The target was a bacterial DUF2442 domain-containing protein. The site addressed by the antibody Fv spanned helices and loops, mixing nonpolar side chains with acidic residues and accessible backbone.

Target sequence: MYLKVTDVEYNGDYSLICTFNDGAVKKVDMTPVLDAPAFQELKDLDLFKQFGLDETIFWGNGADIAPEWLYQNGVPVA

Starting Fv: VH: QVQLVQSGAEVKKPGASVKVSCKAFGYTFTRSNIHWVRQAPGQGLEWVGWINPINGKTNYAQKFQGRVTMTRDTSISTAYMELSRLRSDDTAVYYCARGYHLGGMFDIWGQGTMVTVSS VL: DIQMTQSPSSVSASVGDRVTIACRASESITFFLNWYQQRPGKAPQLLIYAANFLQSGVPSRFSGSGSGTDFTLTINSLQPEDFATYYCQQFRENPFTFGGGTKLEIK

Structure prediction before any mutation:
């Protein structure tokens, strides 16, 4: 089964709570990715909060993120 | 099946322009930036630039600034790259690629379009 | 612009060998580094993204390591289909840049 993000919730600052298709729930600090060119305009928190979900998290400026990165770099919440 | 399909090979004279198309299939075209990368015969890969398909924003490598224009038509899920004032050292295969994961992971590439510039 | 230097430029190896390809960035790119395989006459294909993540469908004999400025692609137990050219690519800043390539040839 391919890893997918099934739910995402803003958690303040540059932090997201991600739920995965295996049932894991993880808190992910997105600060390390903000230096990528696609993410630099997302340093504006209003834009950072305007994410979508289509099997993974994406933003309107063409930024997205692999579920595997979120999974490996997230900290379990429940 | 996710794929990018490019227009056919072009032969041009120096000073002309070329416009290459890249049509996306199997994913939401507006979700990811489209990048253009070229490869001269026997040479390595050289990034040309990207376009954001939602808002049309672009970023070009400095050496192409002023000669390249990237556009898109979201109604047909197609990106375009036009290179003007062609010279012989523009002879290359031109690839389009989808920028996934942080905008910089080229996970899907078009088949390439050979552009030959000869006098 | 961030320059990417690959070494070696070519390597001769046999099926079953272990091969290591190096890539060095002119300044820190943290983990913003990808590896591609290109077979003759074909478009590049993604192998490794973000320094050490294996792309879906890529055999586990491929692995990536490194961070900052020094990165390595390792191929364990070479197979006939692995004889190709390999490129690293940074995406820490525009313009994105590639290494010069490493051609892996059959011995």
């Amino acid at each position: 089964m391919y890893l997918k993000v099934t739910d995402v919730e803003y958690n303040g600052d540059y932090s997201l709570i991600c739920t995965f298709n295996d049932g894991a729930v993880k808190k992910v600090d997105m600060t390390p990715v903000l230096d990528a060119p696609a993410f630099q305009e997302l340093k504006d928190l209003d834009l950072f909060k305007q994410f979508g979900l289509d099997e993974t998290i994406f933003w309107g400026n063409g930024a997205d993120i692999a579920p595997e990165w979120l999974y490996q770099n997230g900290v379990p919440v429940a | 099946q996710v794929q990018l399909v490019q227009s056919g090979a072009e032969v041009k004279k120096p000073g002309a322009s070329v416009k290459v198309s890249c049509k996306a299939f199997g994913y939401t075209f507006t979700r990811s930036n489209i990048h253009w990368v070229r490869q001269a015969p026997g040479q390595g890969l050289e990034w040309v630039g990207w376009i954001n398909p939602i808002n049309g924003k672009t970023n070009y490598a400095q050496k192409f600034q002023g000669r390249v224009t990237m556009t898109r038509d979201t109604s047909i899920s197609t990106a375009y790259m036009e290179l003007s004032r062609l010279r012989s050292d523009d002879t290359a295969v031109y690839y389009c690629a989808r920028g996934y994961h942080l905008g910089g992971m080229f996970d899907i590439w078009g088949q390439g379009t050979m552009v030959t510039v000869s006098s | 612009d961030i320059q990417m230097t690959q070494s070696p430029s070519s390597v001769s190896a046999s099926v079953g060998d272990r091969v290591t390809i190096a890539c060095r960035a002119s300044e820190s790119i943290t983990f913003f580094l990808n590896w591609y395989q290109q077979r003759p006459g074909k478009a590049p294909q993604l192998l490794i993204y973000a320094a050490n993540f294996l792309q879906s469908g890529v055999p586990s004999r491929f692995s990536g390591s490194g961070s900052g400025t020094d990165f390595t692609l390792t191929i364990n137990s070479l197979q006939p289909e692995d004889f190709a050219t390999y490129y690293c690519q940074q995406f820490r800043e525009n313009p994105f840049t590639f290494g010069g390539g490493t051609k892996l040839e059959i011995k």

All structures and binding outcomes here are computed predictions, with no experimental measurements behind them. Binder residues carry H: (heavy chain) or L: (light chain), target residues have no prefix, and numbering is sequential along each chain.

In the starting model, CDR-H3 lay along the target loop from Asp64 to Ala66 and reached the helical residues Val33, Phe39 and Trp69. CDR-H1 and CDR-H2 met the stretch from Asp54 to Asn61, while the light chain covered parts of Pro32 to Pro37 and Ala66 to Gln72. Each variant was built on and compared with the current lead, initially the starting Fv.

## Variant 1

L:Phe31→Met + L:Glu93→Met replaced a CDR-L1 ring resting on Pro32 and Trp69 and a CDR-L3 residue that grazed Pro37. Introduced into this binder, the pair was a large setback for predicted binding, and no reliable pose emerged. Flexible methionine may have substituted poorly for a flat ring against proline and tryptophan, although neither replacement was tested alone.

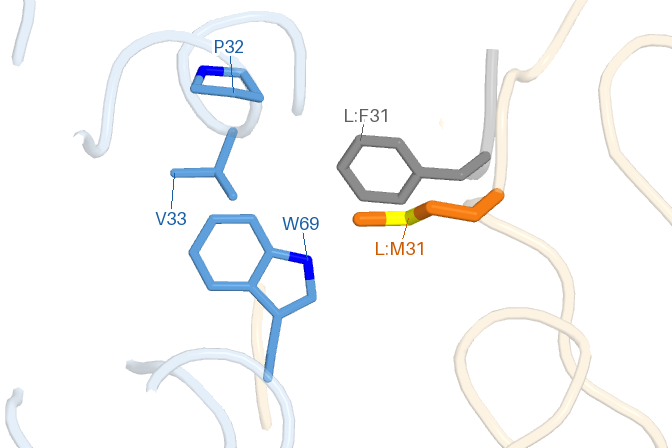
L:Phe31→Met beside Pro32, Val33 and Trp69, with the old side chain in gray, the new one in orange and target residues in blue. The close-ups each come from a single predicted structure, whose polar contacts are dashed; the text follows the consensus of the predictions, so the two can differ.

## Variant 2

L:Phe91→Asn altered a CDR-L3 residue in only marginal contact with Ala36 and Pro37. Predicted affinity went sharply down, and the Fv could not be placed with confidence. Such light contacts did not explain the loss; the ring may instead have supported the surrounding binder loops.

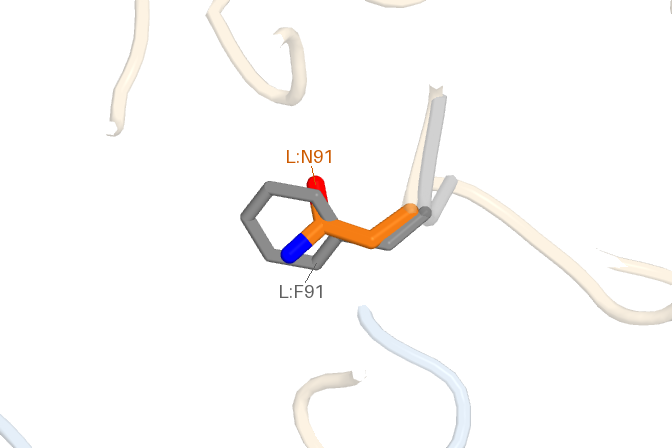
L:Phe91→Asn laid onto the earlier design's pose, with no target residue near enough to draw.

## Variant 3

H:His101→Pro + L:Phe53→Ile changed two neighbours of Trp69. H:His101 also packed against Ile65 and Ala66, hydrogen-bonded to the Ala66 backbone and bonded through its own backbone to Asp64, while L:Phe53 also covered Glu68 and Gln72. In brief, the prediction was much worse, and it offered no dependable complex. Proline lacks a backbone NH and restricts loop shape, so it may have disrupted the pairing with the target loop, but the lost light-chain ring could also have contributed.

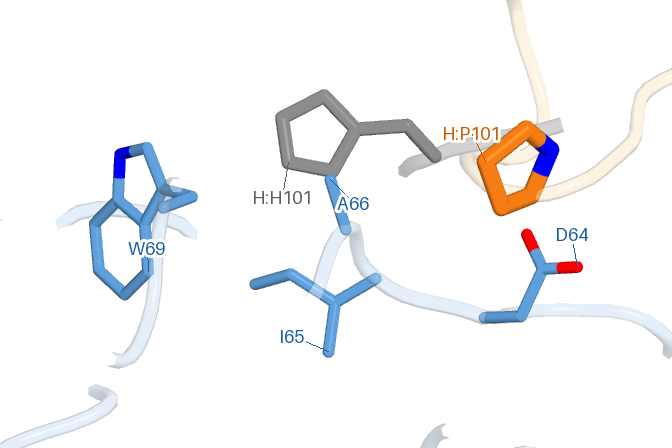
H:His101→Pro with Asp64, Ile65, Ala66 and Trp69.

## Variant 4

H:Ser32→Arg enlarged a CDR-H1 residue that brushed Gly62 and Asp64. The variant was predicted to leave the Fv far less able to bind, and its placement was uncertain. Although the nearby aspartate offered an opposite charge, there was probably too little room for arginine.

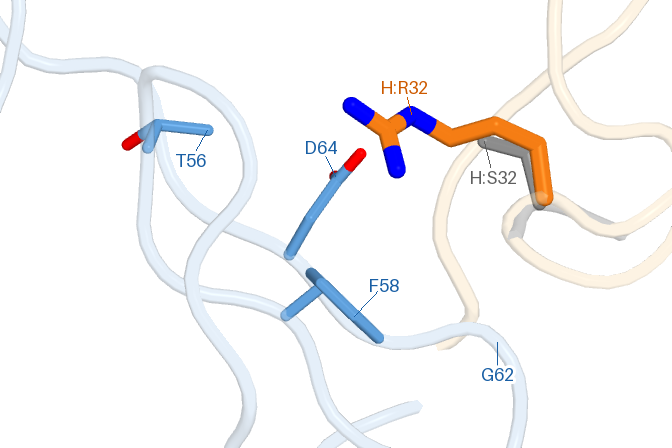
H:Ser32→Arg superimposed on the earlier design's pose, near Thr56, Phe58, Gly62 and Asp64.

## Variant 5

H:Tyr100→Asp + L:Phe91→Asp exchanged two rings for carboxylates. The tyrosine had lain against Thr56, Asp64 and Ala66, and the phenylalanine had skimmed Ala36 and Pro37. Together, the replacements were a severe setback for modelled binding, with no trustworthy pose. Lost aromatic packing and repulsion from an acidic site were both plausible causes.

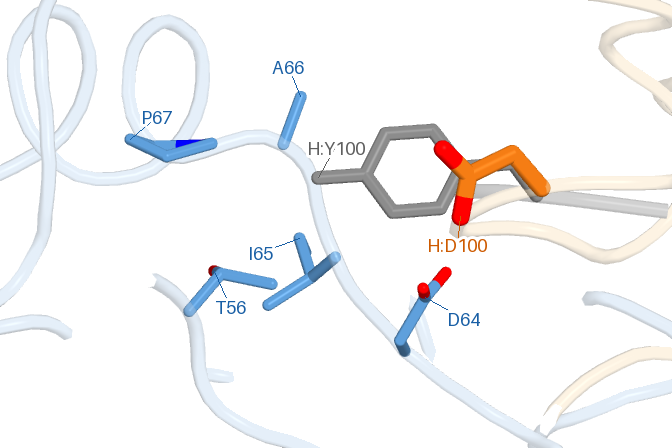
H:Tyr100→Asp beside Thr56 and the segment from Asp64 to Pro67.

## Variant 6

H:Met105→Ala shortened a CDR-H3 residue with no persistent target contact. Computed affinity went up, and this variant succeeded the starting Fv as the current lead.

Alanine made no lasting contact either, but other interactions shifted. H:Arg31 gained a salt bridge to Asp64, H:Leu102 reached Ala36, and the H:Asn52 hydrogen bond moved from the backbone of Asn61 to that of Gly60, while H:Tyr100 lost its packing against Asp64. The benefit therefore seemed indirect, perhaps because less bulk let the loops settle differently.

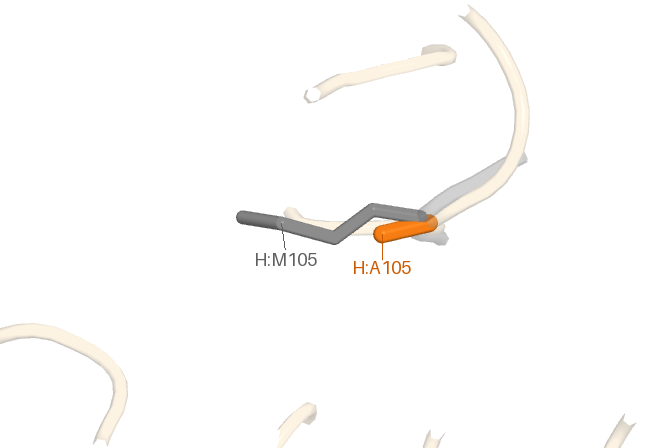
H:Met105→Ala, with no target residue close enough to be shown.

## Variant 7

H:Leu102→Ile altered a residue nestled among Val33, Ala36, Phe39 and Ile65, with its backbone hydrogen-bonded to that of Asp64. In a word, predicted binding was worse.

Isoleucine kept most of these contacts but missed Ala36. Interactions with Asp64 increased, whereas H:Tyr100 left Ala66 and H:His101 lost both its Ile65 packing and its bond to the Ala66 backbone. Branching closer to the main chain probably displaced the loop, suggesting that shape mattered as well as hydrophobicity.

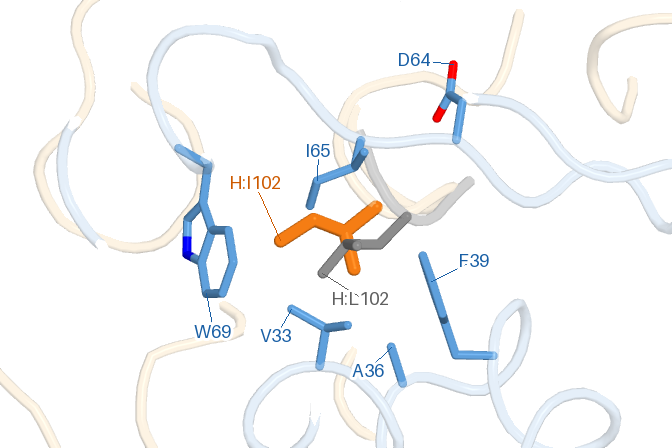
H:Leu102→Ile among Val33, Ala36, Phe39, Asp64, Ile65 and Trp69.

## Variant 8

L:Asn94→Gly removed a CDR-L3 side chain that, in the current lead, only just reached Pro37. The resulting Fv was expected to be less able to bind. Glycine retained a similarly faint contact, so the contacts offered no explanation, although added loop flexibility may have carried a cost.

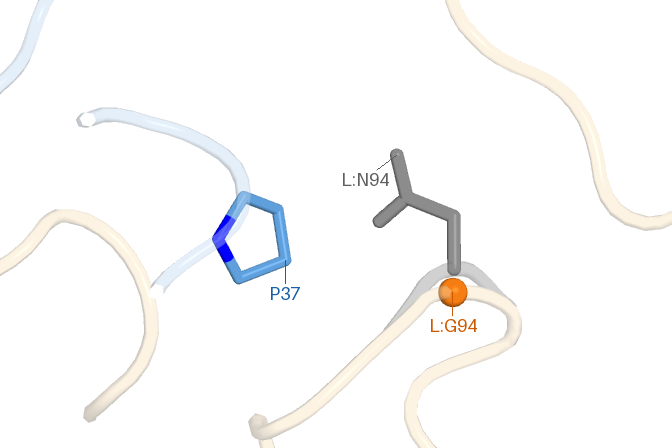
L:Asn94→Gly next to Pro37.

## Variant 9

H:Leu102→His put a polar ring where leucine met Val33, Ala36, Phe39 and Ile65. In this binder, it was a major setback for predicted binding, and no convincing complex was obtained. This nonpolar patch probably suited neither the shape nor the hydrogen-bonding needs of histidine, consistent with the milder loss for isoleucine.

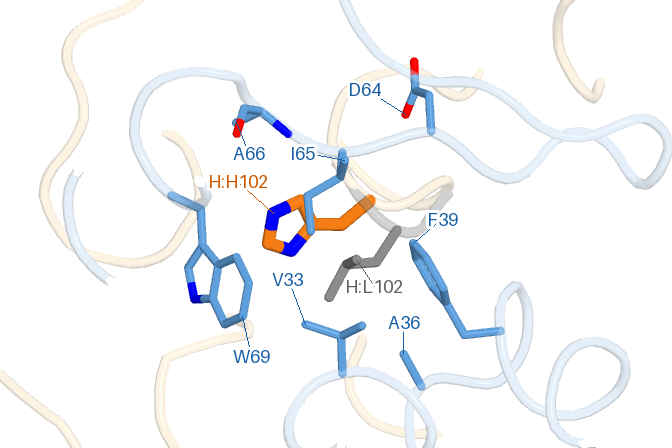
H:Leu102→His with Val33, Ala36, Phe39, Ile65 and neighbouring target residues.

## Variant 10

H:Tyr100→Asn + H:His101→Trp + L:Arg92→Asn affected both CDR3 loops. H:Tyr100 had touched Ala66, H:His101 had engaged Asp64 to Ala66 and Trp69, and L:Arg92 had lain against Asp35 and bonded to its backbone. Modelled affinity fell steeply, leaving the pose unresolved. Tryptophan may have been too large and the asparagines too short, but their effects could not be separated.

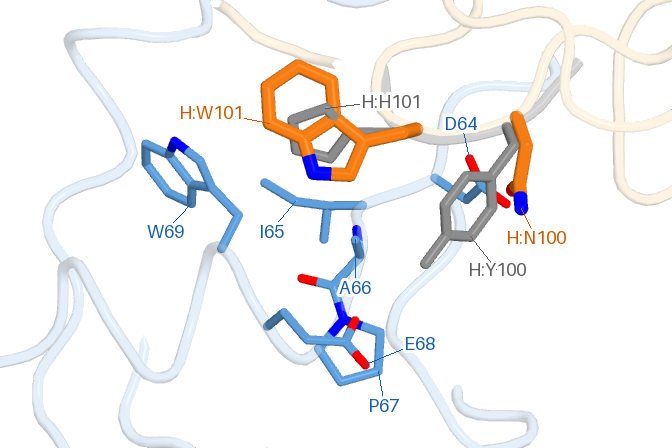
H:Tyr100→Asn + H:His101→Trp along the segment from Asp64 to Trp69.

## Variant 11

H:Arg31→Ser + H:Gly103→Ser + L:Phe91→Tyr involved three loops. H:Arg31 had formed salt bridges with Asp54 and Asp64 and leaned on Phe58, H:Gly103 had brushed Ala38 and Asp64, and L:Phe91 had grazed Pro37. Put briefly, the prediction was far worse, with no credible pose. Loss of charge pairing was a plausible cause, though crowding from either of the other replacements could not be excluded.

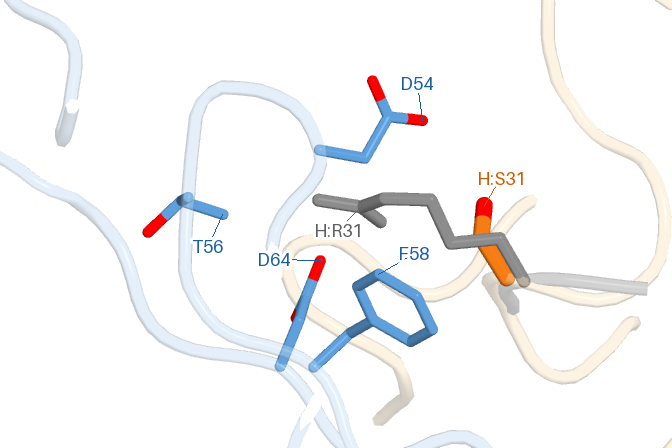
H:Arg31→Ser overlaid on the earlier design's pose, with Asp54, Thr56, Phe58 and Asp64.

## Variant 12

H:Ile54→Met + H:Tyr100→Phe + L:Thr30→Ser changed residues that touched Gly60, touched Ala66 and had no consistent target contact, respectively. The variant was predicted to leave the Fv better able to bind and became the current lead.

H:Phe100 preserved the Ala66 packing, suggesting that the tyrosine hydroxyl was dispensable. H:Met54 scarcely reached Gly60, L:Ser30 remained unengaged, and H:Arg31 lost its salt bridge to Asp64. These contacts did not account for the gain, and no single replacement could be credited.

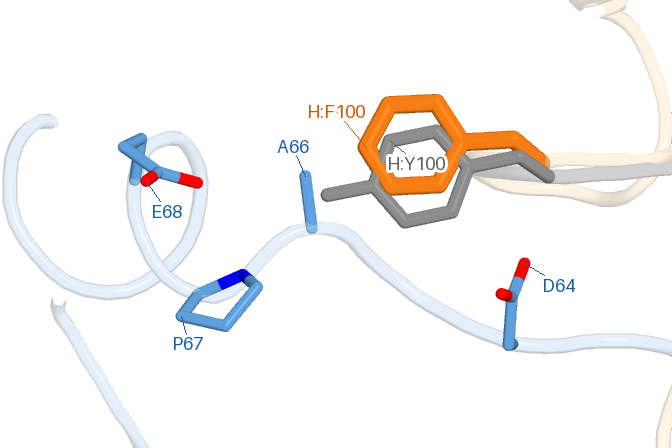
H:Tyr100→Phe near Asp64, Ala66, Pro67 and Glu68.

## Variant 13

L:Tyr49→Ala + L:Arg92→His replaced a framework ring resting on Ala66 and the arginine bonded to the Asp35 backbone. Introduced into the current lead, the pair was a large setback for computed binding. L:Ala49 had no sustained contact, and L:His92 merely skimmed Asp35 and Pro37 without the hydrogen bond. Both side chains appeared to lack the necessary reach, although their shares of the loss were unknown.

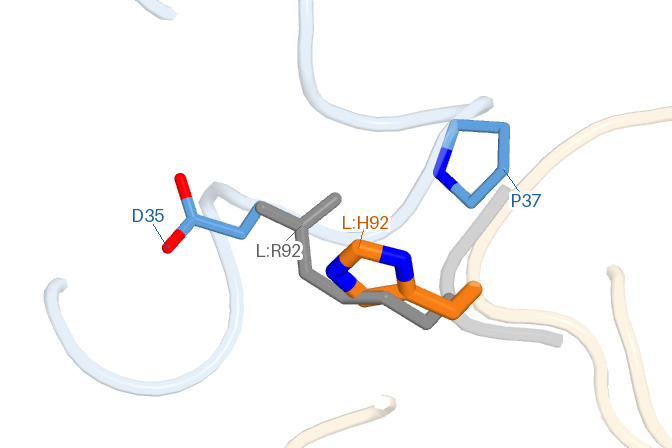
L:Arg92→His beside Asp35 and Pro37.

## Variant 14

H:Met54→Ile + L:Asn94→Tyr restored the starting isoleucine near Gly60 and placed a ring near Pro37; both outgoing residues had made only glancing contact. Predicted affinity rose, and the variant became the current lead.

H:Ile54 again packed against Gly60, and L:Tyr94 lay on Pro37. H:Arg31 recovered its Asp64 salt bridge, while H:Asn33 and H:Asn52 bonded to the Asn61 backbone. Aromatic rings pack well on proline, which would fit the opposite result with glycine at this position, but the isoleucine may have contributed too.

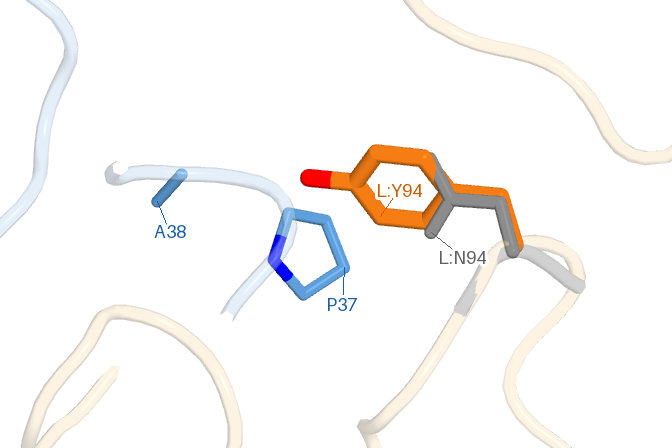
L:Asn94→Tyr with Pro37 and Ala38.

## Variant 15

L:Phe32→Tyr added a hydroxyl to a CDR-L1 ring lying against Val33, Asp35 and Ala36. In a word, the predicted effect was neutral, and the current lead was retained. Tyrosine hydrogen-bonded to Asp35 and the Ala36 backbone but gave up Val33, while L:Phe31 shifted from Pro32 to Val33. The new bonds may only have offset the altered packing and the cost of desolvating the hydroxyl.

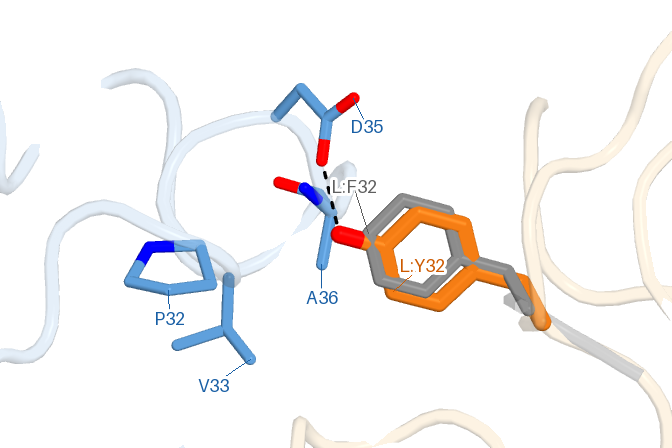
L:Phe32→Tyr beside Pro32, Val33, Asp35 and Ala36.

## Design implications

Variant 14 was the best design overall, with predicted binding far better than that of the starting Fv. It carried H:Tyr100→Phe + H:Met105→Ala + L:Thr30→Ser + L:Asn94→Tyr.

Final Fv: VH: QVQLVQSGAEVKKPGASVKVSCKAFGYTFTRSNIHWVRQAPGQGLEWVGWINPINGKTNYAQKFQGRVTMTRDTSISTAYMELSRLRSDDTAVYYCARGFHLGGAFDIWGQGTMVTVSS VL: DIQMTQSPSSVSASVGDRVTIACRASESISFFLNWYQQRPGKAPQLLIYAANFLQSGVPSRFSGSGSGTDFTLTINSLQPEDFATYYCQQFREYPFTFGGGTKLEIK

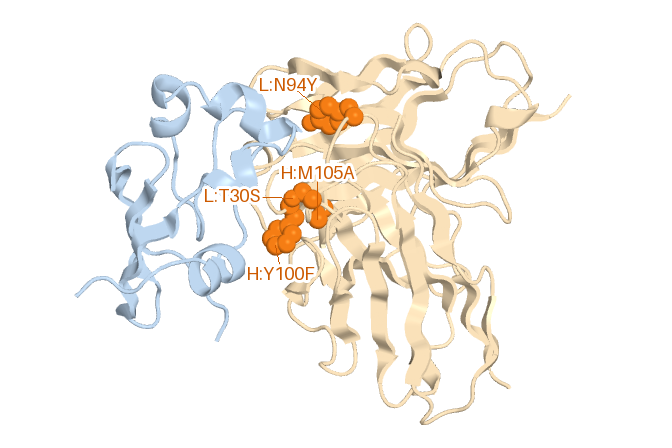
The final complex, with the target in pale blue, the binder in pale orange and side chains that differ from the start as orange spheres.

The predictions favored an interface centred on CDR-H3: H:Leu102 in the nonpolar patch of Val33, Ala36, Phe39 and Ile65, H:His101 hydrogen-bonded along the target loop, and an aromatic ring at H:100 against Ala66. Around this core, they favored arginines at H:31, facing Asp54 and Asp64, and at L:92, reaching Asp35. H:Asn33, H:Asn52 and H:Ile54 engaged Gly60 and Asn61, while rings at L:31, L:32, L:49, L:53 and L:94 covered the helices and adjoining loops, with phenylalanine and tyrosine about equivalent at L:32. Many of these preferences rested on combined replacements or modelled contacts alone. Single replacements supported H:Leu102 and two residues with little or no target contact, the small H:Ala105 and the aromatic L:Phe91.

The predictions disfavored a β-branched or polar substitute for H:Leu102, a bulky arginine at H:32, glycine at L:94 and a small polar residue at L:91. They also weighed against combinations that removed interface rings or arginines, replaced H:His101, or brought new carboxylates to this acidic surface.